# Mutating a minibinder against a SnoaL-like protein

The target was a SnoaL-like domain-containing protein. Its site combined a largely hydrophobic pocket, built from strands, helices and loops, with a helical surface bearing nonpolar and basic side chains.

Target sequence: MHPHAQLITDFYSAFQRRDAQAMAACYHPEVEFSDAAFVGLRRREPGAMWLMLCERGKDLEVTFRDVQADDHRGRAHWDANYTFSGTGRKVLNRIDAEFEFRDGKIVRHRDHFDFWTWSRQALGPTGLVLGWTPLLKKKVQSKARKSLDIFMRERGIPQE

Starting binder, 63 residues: DDEFLEALLAALKELLDYLKKNPGPDNDELAKEVKEMYTVIKAFLADDDDDDDEVAAFFAAIF

Folding the sequences together gives this model.
Amino acid sequence: MHPHAQLITDFYSAFQRRDAQAMAACYHPEVEFSDAAFVGLRRREPGAMWLMLCERGKDLEVTFRDVQADDHRGRAHWDANYTFSGTGRKVLNRIDAEFEFRDGKIVRHRDHFDFWTWSRQALGPTGLVLGWTPLLKKKVQSKARKSLDIFMRERGIPQE
Amino acid sequence: DDEFLEALLAALKELLDYLKKNPGPDNDELAKEVKEMYTVIKAFLADDDDDDDEVAAFFAAIF
Repeated sequence: MHPHAQLITDFYSAFQRRDAQAMAACYHPEVEFSDAAFVGLRRREPGAMWLMLCERGKDLEVTFRDVQADDHRGRAHWDANYTFSGTGRKVLNRIDAEFEFRDGKIVRHRDHFDFWTWSRQALGPTGLVLGWTPLLKKKVQSKARKSLDIFMRERGIPQE
Repeated sequence: DDEFLEALLAALKELLDYLKKNPGPDNDELAKEVKEMYTVIKAFLADDDDDDDEVAAFFAAIF
């Protein structure tokens, strides 16, 4: 197994154990992360986001497959199965992950999932009617950013 | 924009009033879905308020 493929495997295995510290250890200090909800996270922000999700997603179940990597790029598929706390609705989010590496660590991490599919599951009829619009996507991004900022402040995690 | 979402809330409230006045199995089920939509959109429109723990809890676990 390529060392970068092992690194990705270690990341998701840590996620399955809810070991956010081990997840963050897979990241380069200059890591950048983005997905549909959390845009442009850098440095300590991606690790803090995983910690927040591990702590708040009490019924979160993670599975992953199709880990592939070379010297430059990596990919995996993973699923998140959980209850969205705002509505109590069950979510199965299917995510395609892409990675880039520096100094044996993940320096860029991009998750892709279908936002409208997620919003229909998490938000019910609101997601059905509005989840395809930039309006709802931007609102979710704003609320996600704010939740992370508050979490990091409360936990004393610096945004260097 | 917020103007569109506020107009939608007003329309949803009118629909909820209609369904309340016209009860039946289909309308009662629809009223549940419309009420949820109203609640979710209202949560998205809520301003930042340090004393509003219900809004903060609503968005506590976005994935």

Binder helices 1 and 2 lay against the helical surface, and an acidic loop led to helix 3 and a short tail that entered the pocket. All structures were modeled, so every binding outcome was a prediction rather than a measurement. Mutations always refer to the binder.

## The tail and helix 2

Predicted binding improved after D50E/F63V, and this candidate became the current lead. The terminal phenylalanine had rested on target L53, L60 and Y82. Valine gave up L60, reached the target's strand residues W78 and A80, and added backbone hydrogen bonds to Y82 and N93. The smaller side chain may have let the tail seat better. Binder position 50 made no lasting contact in either form, though the mutations were not tested separately.

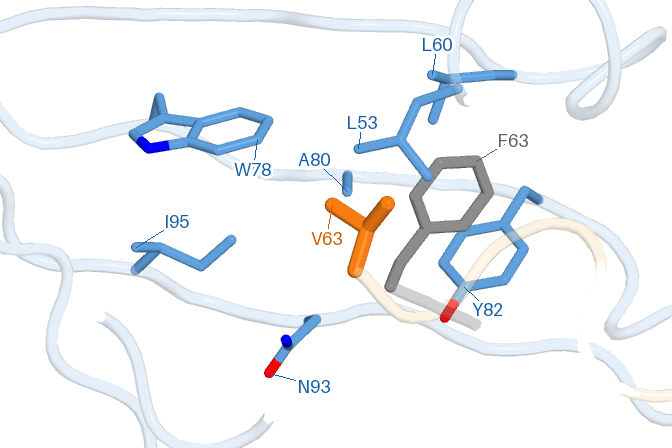
F63V, with the old side chain gray, the new one orange, and target residues including L53, W78 and Y82 blue. Throughout, dashed lines are the polar contacts of just the one model drawn; the text counts only contacts that most of the models share.

Carrying F44H, the binder was predicted to be severely impaired relative to the current lead. Phenylalanine had joined helix 2 to target L123, L136, K139, V140 and K143, whereas the histidine candidate could not be placed reliably. A polar ring probably suited this patch of aliphatic groups and lysine stems poorly.

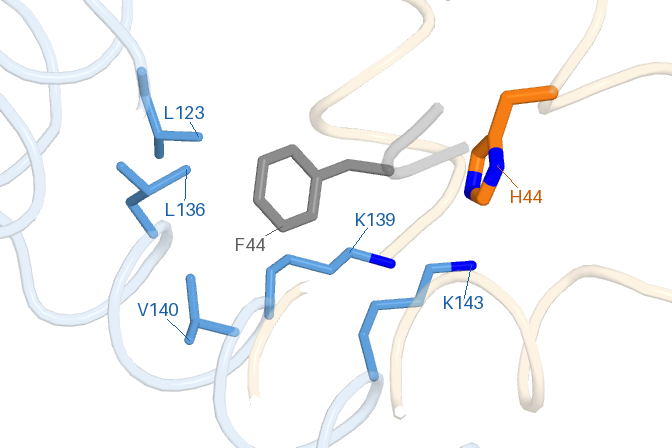
F44H, overlaid on the earlier design's pose, with target L123, L136, K139, V140 and K143.

I41Q/A56V/A61L/I62V destabilized the modeled complex. In the tail, L61 added packing against target L53, R56, G57 and Y82, and V62 kept isoleucine's partners. Binder V56 reached target S147 and I150, while Q41 stayed peripheral. Binder V63 lost target A80 and binder V40 lost target L123, so the added bulk may have shifted the fit.

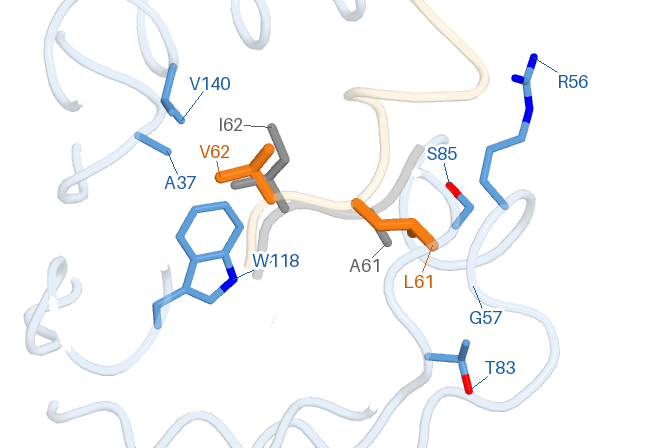
I62V and A61L among target A37, R56, S85, W118 and V140.

Between A46I/A60G/V63G and the current lead, the predicted advantage went to the lead. Binder G63 kept a backbone hydrogen bond to target Y82 but none of valine's packing. Binder G60 only grazed target R56, and loop position 46 lost its backbone bond to target K143. The glycines plausibly left the pocket underfilled and the tail too mobile.

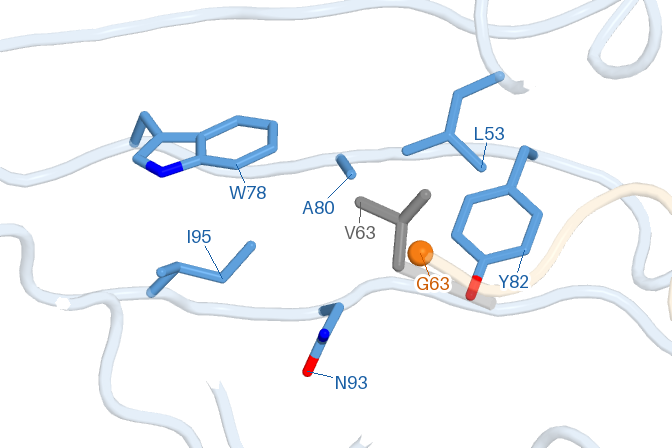
V63G beside target L53, W78, A80, Y82 and N93.

## The helical contacts

Predicted binding fell sharply after L5F/M37D/V40P/F59Y, and no dependable complex emerged. In the lead, binder L5 had touched target L135 and K139, binder M37 and V40 had shared target T126, and binder F59 had met target K143. A charge on a mostly nonpolar face or a proline within helix 2 could each have been disruptive.

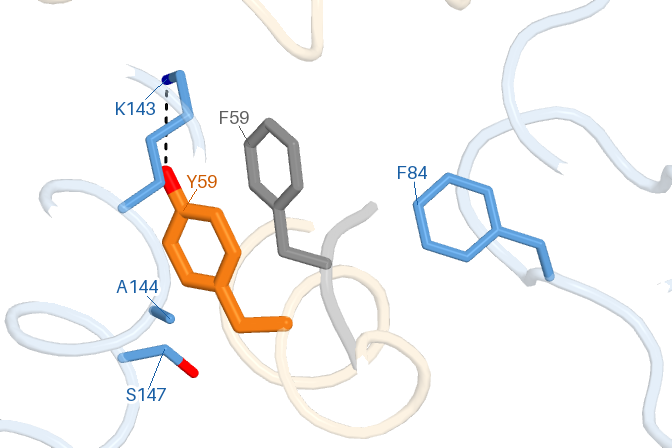
F59Y near target F84, K143, A144 and S147.

With D2K/E36Q/V55I/F58N, the binder was expected to bind far less well than the current lead, and its placement was uncertain. The mutations removed the acids that had paired with target K139 and R89, along with the ring lying on target F84 and G86. Binder V55 had made little contact. The loss could not be assigned to any one change.

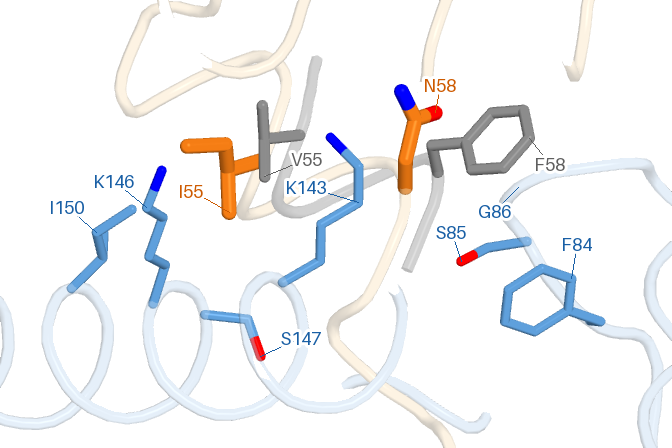
F58N and V55I with target F84, G86, K143 and K146.

E33D/A46I/A60G stabilized the modeled complex and was carried forward. Binder D33 settled against target P125, I46 kept the backbone bond to target K143, and G60 loosened its contact with target R56. Helix 3 gained packing on target K146 and a backbone bond to S147. Since A46I/A60G had also accompanied V63G, that earlier loss now pointed toward removal of the terminal valine.

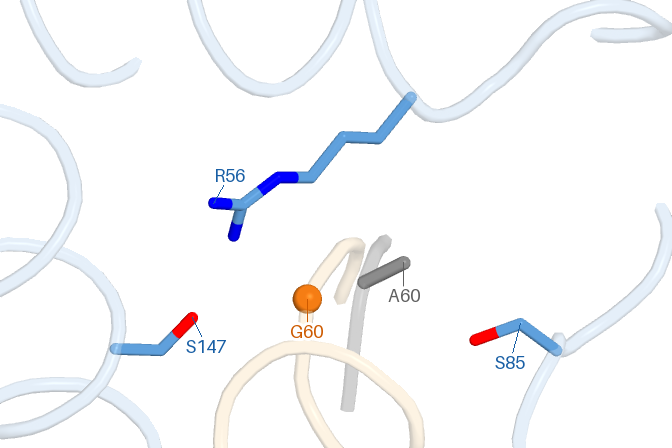
A60G beside target R56, S85 and S147.

## Helix 3 and the edge of the pocket

Set against A43M/F58V/F59Y, the current lead held the predicted advantage. Binder V58 only brushed target F84, S85 and G86, where phenylalanine had supplied packing and backbone hydrogen bonds. Binder Y59 stayed on target K143 but lost the bond to S147. A new contact from binder M43 to target G86 apparently did not compensate.

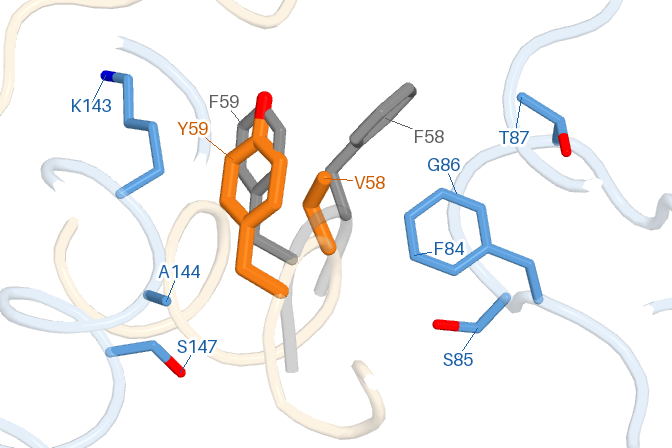
F58V and F59Y with target F84, S85, G86, K143 and S147.

Computed binding declined after F58L alone. Leucine still touched target G86, but lost F84 and the backbone bonds to S85 and G86. Hydrophobicity therefore seemed insufficient here, and the flat phenyl ring may have held the binder's backbone in register with this target loop.

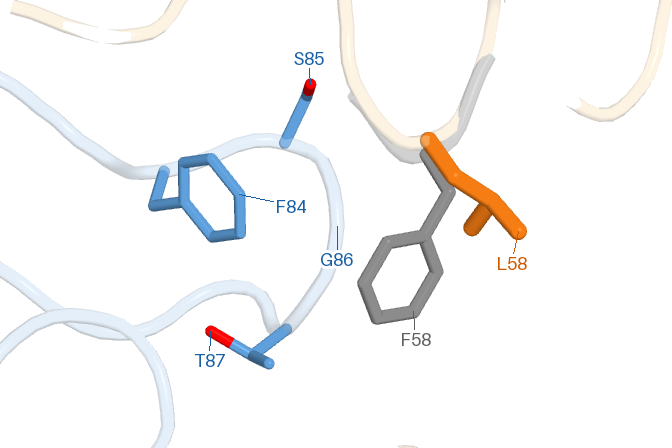
F58L against target F84, S85, G86 and T87.

Bearing L5T/L8E/D48N/F58Y, the binder was greatly impaired in predicted binding, with no trustworthy placement. Helix 1 exchanged leucines near target L135 and L130 for polar residues, which may also have weakened its own packing. Binder position 48 lost the charge that had paired with target K143, and the ring at 58 gained a hydroxyl. Tyrosine's own effect remained unresolved.

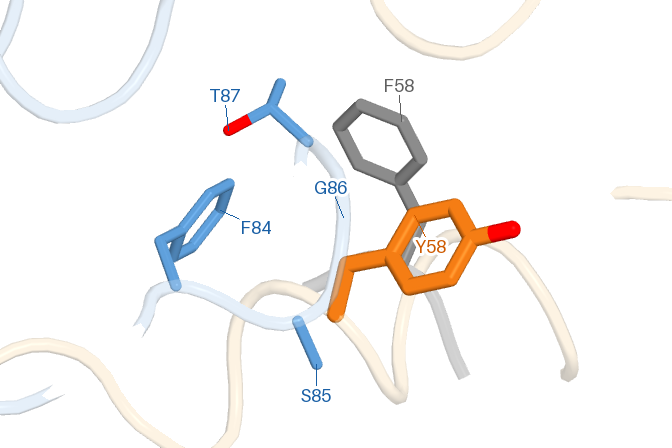
F58Y beside target F84, S85, G86 and T87.

A61T was predicted to stabilize the complex and joined the current lead. Alanine had packed only against target R56. Threonine kept that contact, added target Y82 and S85, and hydrogen-bonded to both the side chain and backbone of S85. Its small size and hydroxyl likely matched this polar pocket edge in a way the earlier leucine could not.

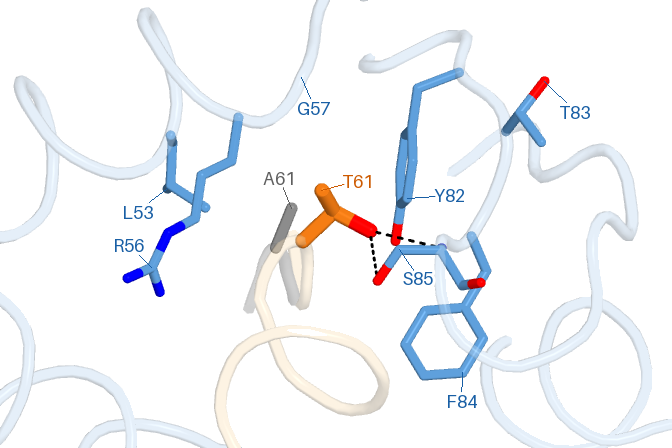
A61T among target R56, Y82, F84 and S85.

The computed comparison of F58H with the current lead strongly favored the lead. Histidine lost target F84 and the backbone bonds to S85 and G86, while binder V40, F44 and I46 also shed contacts. Aromatic shape alone seemed inadequate when the ring was smaller and more polar.

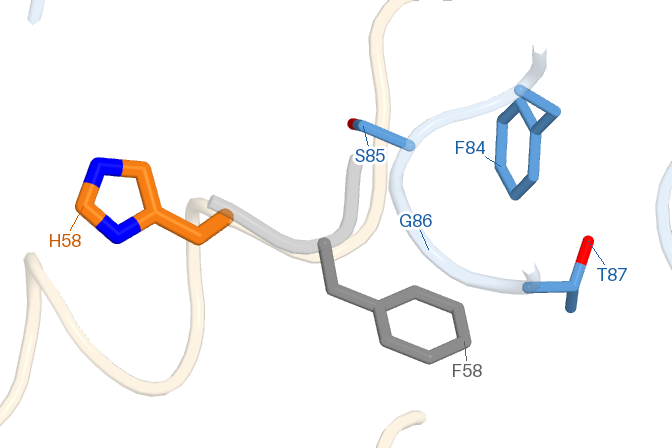
F58H next to target F84, S85, G86 and T87.

## The acidic loop and its neighbors

Predicted binding dropped steeply after I46A/D48F/F58M/I62A. In the pocket, binder A62 retained only target W118, losing F38, F84 and A144. Binder M58 kept its backbone bonds but lost target F84, and binder F48 traded a salt bridge to target K143 for packing. Binder A46 preserved its backbone bond. Reduced pocket filling and lost charge pairing may both have contributed.

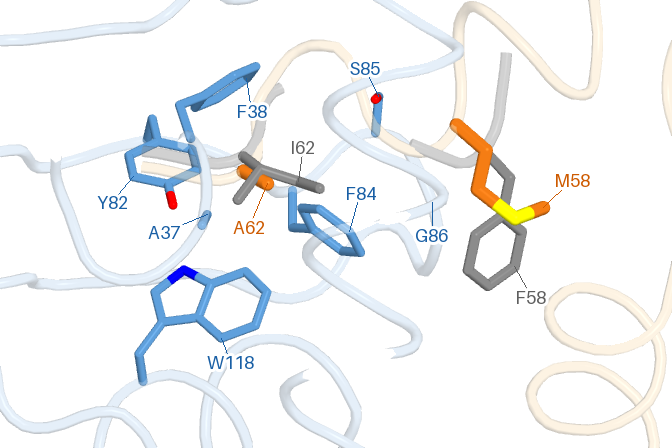
I62A and F58M with target F38, F84, G86 and W118.

Carrying M37F/F44L/D47P/A57K, the binder improved in predicted binding and became the current lead. Binder F37 kept methionine's partners, target P125, T126 and V129, and K57 kept the backbone bond to target S85. Binder L44 packed only against target K139, while P47 skimmed target K146. Binder A56 gained target I150, but D48 lost its salt bridge. These contacts did not readily explain the gain.

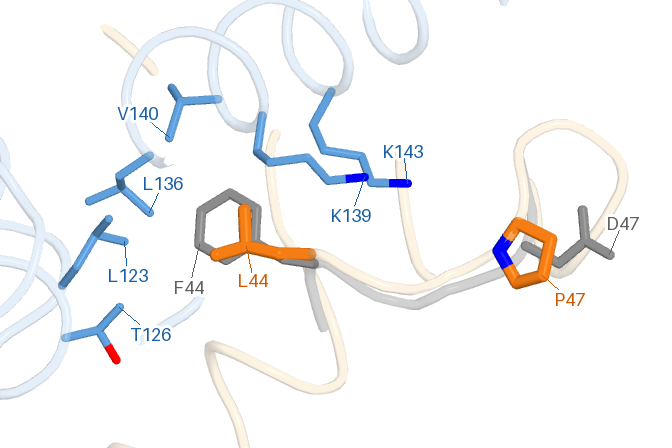
F44L and D47P near target L123, L136, K139 and K143.

D52E/F59R strongly destabilized the modeled complex. Despite retaining its charge, binder E52 lost the salt bridges to target K146 and R153 and the packing on I150. Binder R59 touched target S147 but lost the backbone bond there and the packing on K143. Arginine may have been costly in a sheltered position near a lysine-rich helix, though it was not tested alone.

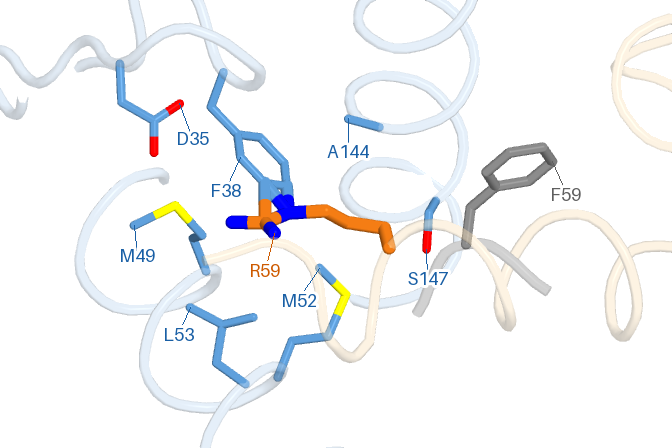
F59R among target F38, M52, L53, A144 and S147.

Weighed against D33N/K57E/F58M, the current lead came out ahead in predicted binding. Binder N33 packed against target P125, and E57 retained the backbone bond to target S85. Binder M58 reached target F84 and G86 but lost its backbone bonds, and the acidic loop rearranged its salt bridges. In neither candidate containing it had M58 reproduced all of phenylalanine's contacts.

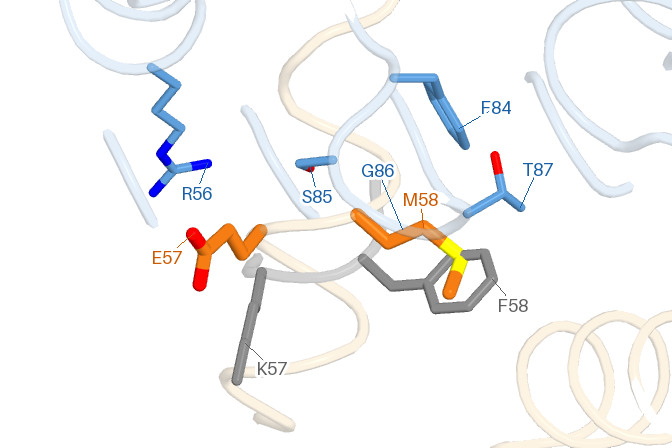
F58M and K57E beside target R56, F84, S85 and G86.

Computed binding improved after E3S/A43V/D52S/I62V, and all four mutations were kept. Binder S3 stayed off the target and V43 remained marginal. Binder S52 gave up aspartate's salt bridges, and V62 held only target F38 and W118. Meanwhile, target K143 gained a salt bridge from binder D48 and a backbone bond from L44. The benefit may have been indirect, since the mutated positions gained no contacts.

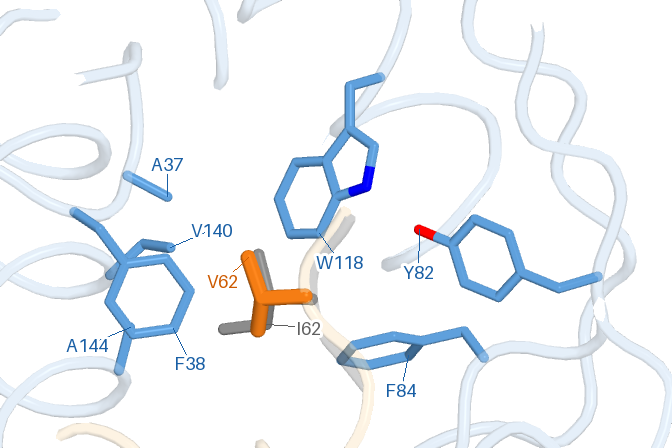
I62V among target F38, F84, W118 and A144.

D2E/F4N/P47Q/D48N was predicted to destabilize the complex greatly. Binder E2 preserved the salt bridge to target K139, but N4 lost target L135 and Q47 made no lasting contact. Binder N48 kept its hydrogen bonds without the salt bridge to target K143, and binder D51 lost its pairing with target K146. Weaker helix 1 packing and poorer charge matching were both plausible causes.

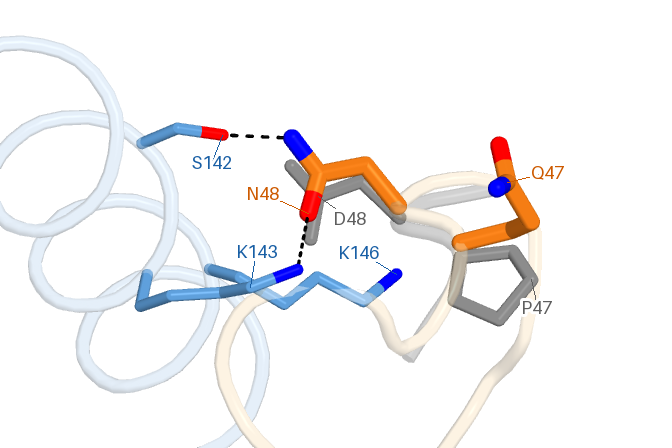
D48N and P47Q beside target S142, K143 and K146.

## The whole interface

The best design was the lead produced by E3S/A43V/D52S/I62V, which also retained D50E/F63V, E33D/A46I/A60G, A61T and M37F/F44L/D47P/A57K. Its interface was modeled with confidence, and its predicted binding was far better than that of the starting binder.

Final sequence: DDSFLEALLAALKELLDYLKKNPGPDNDELAKDVKEFYTVIKVLLIPDDEDSDEVAKFFGTVV

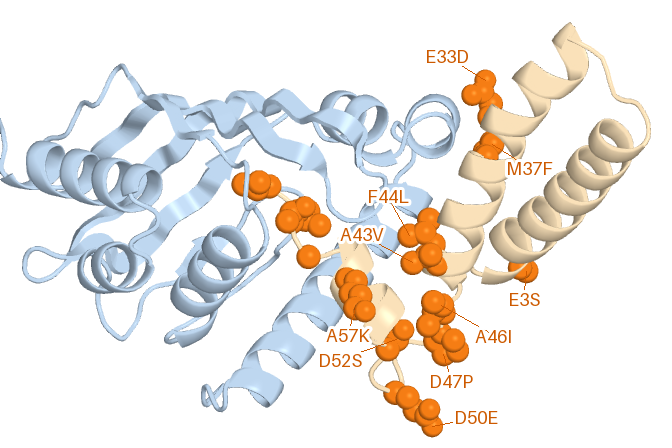
The final complex, with the target pale blue, the binder pale orange and side chains that differ from the start as orange spheres.

At the pocket, the predictions favored binder F58 against target F84 and G86, and the small hydroxyl-bearing T61 beside target S85. Single mutations supported both. Evidence from combined mutations favored compact, branched hydrophobic residues at binder positions 62 and 63, the first facing target F38 and W118 and the second L53, W78, A80 and Y82.

Along the target's helices, the predictions favored nonpolar binder residues at 4, 5, 37, 40, 44 and 59, with phenylalanine or leucine accepted at 44. Acids at binder positions 2, 36, 48 and 51 matched target lysines and arginines, although the acid at 52 was dispensable.

The clearest choices to avoid were histidine at binder position 44 and histidine or leucine at 58. With less certainty, because other mutations accompanied them, the predictions also disfavored alanine at 62, glycine at 63, leucine at 61, arginine at 59, a neutral residue at 48, and polar residues or proline on the nonpolar faces of helices 1 and 2.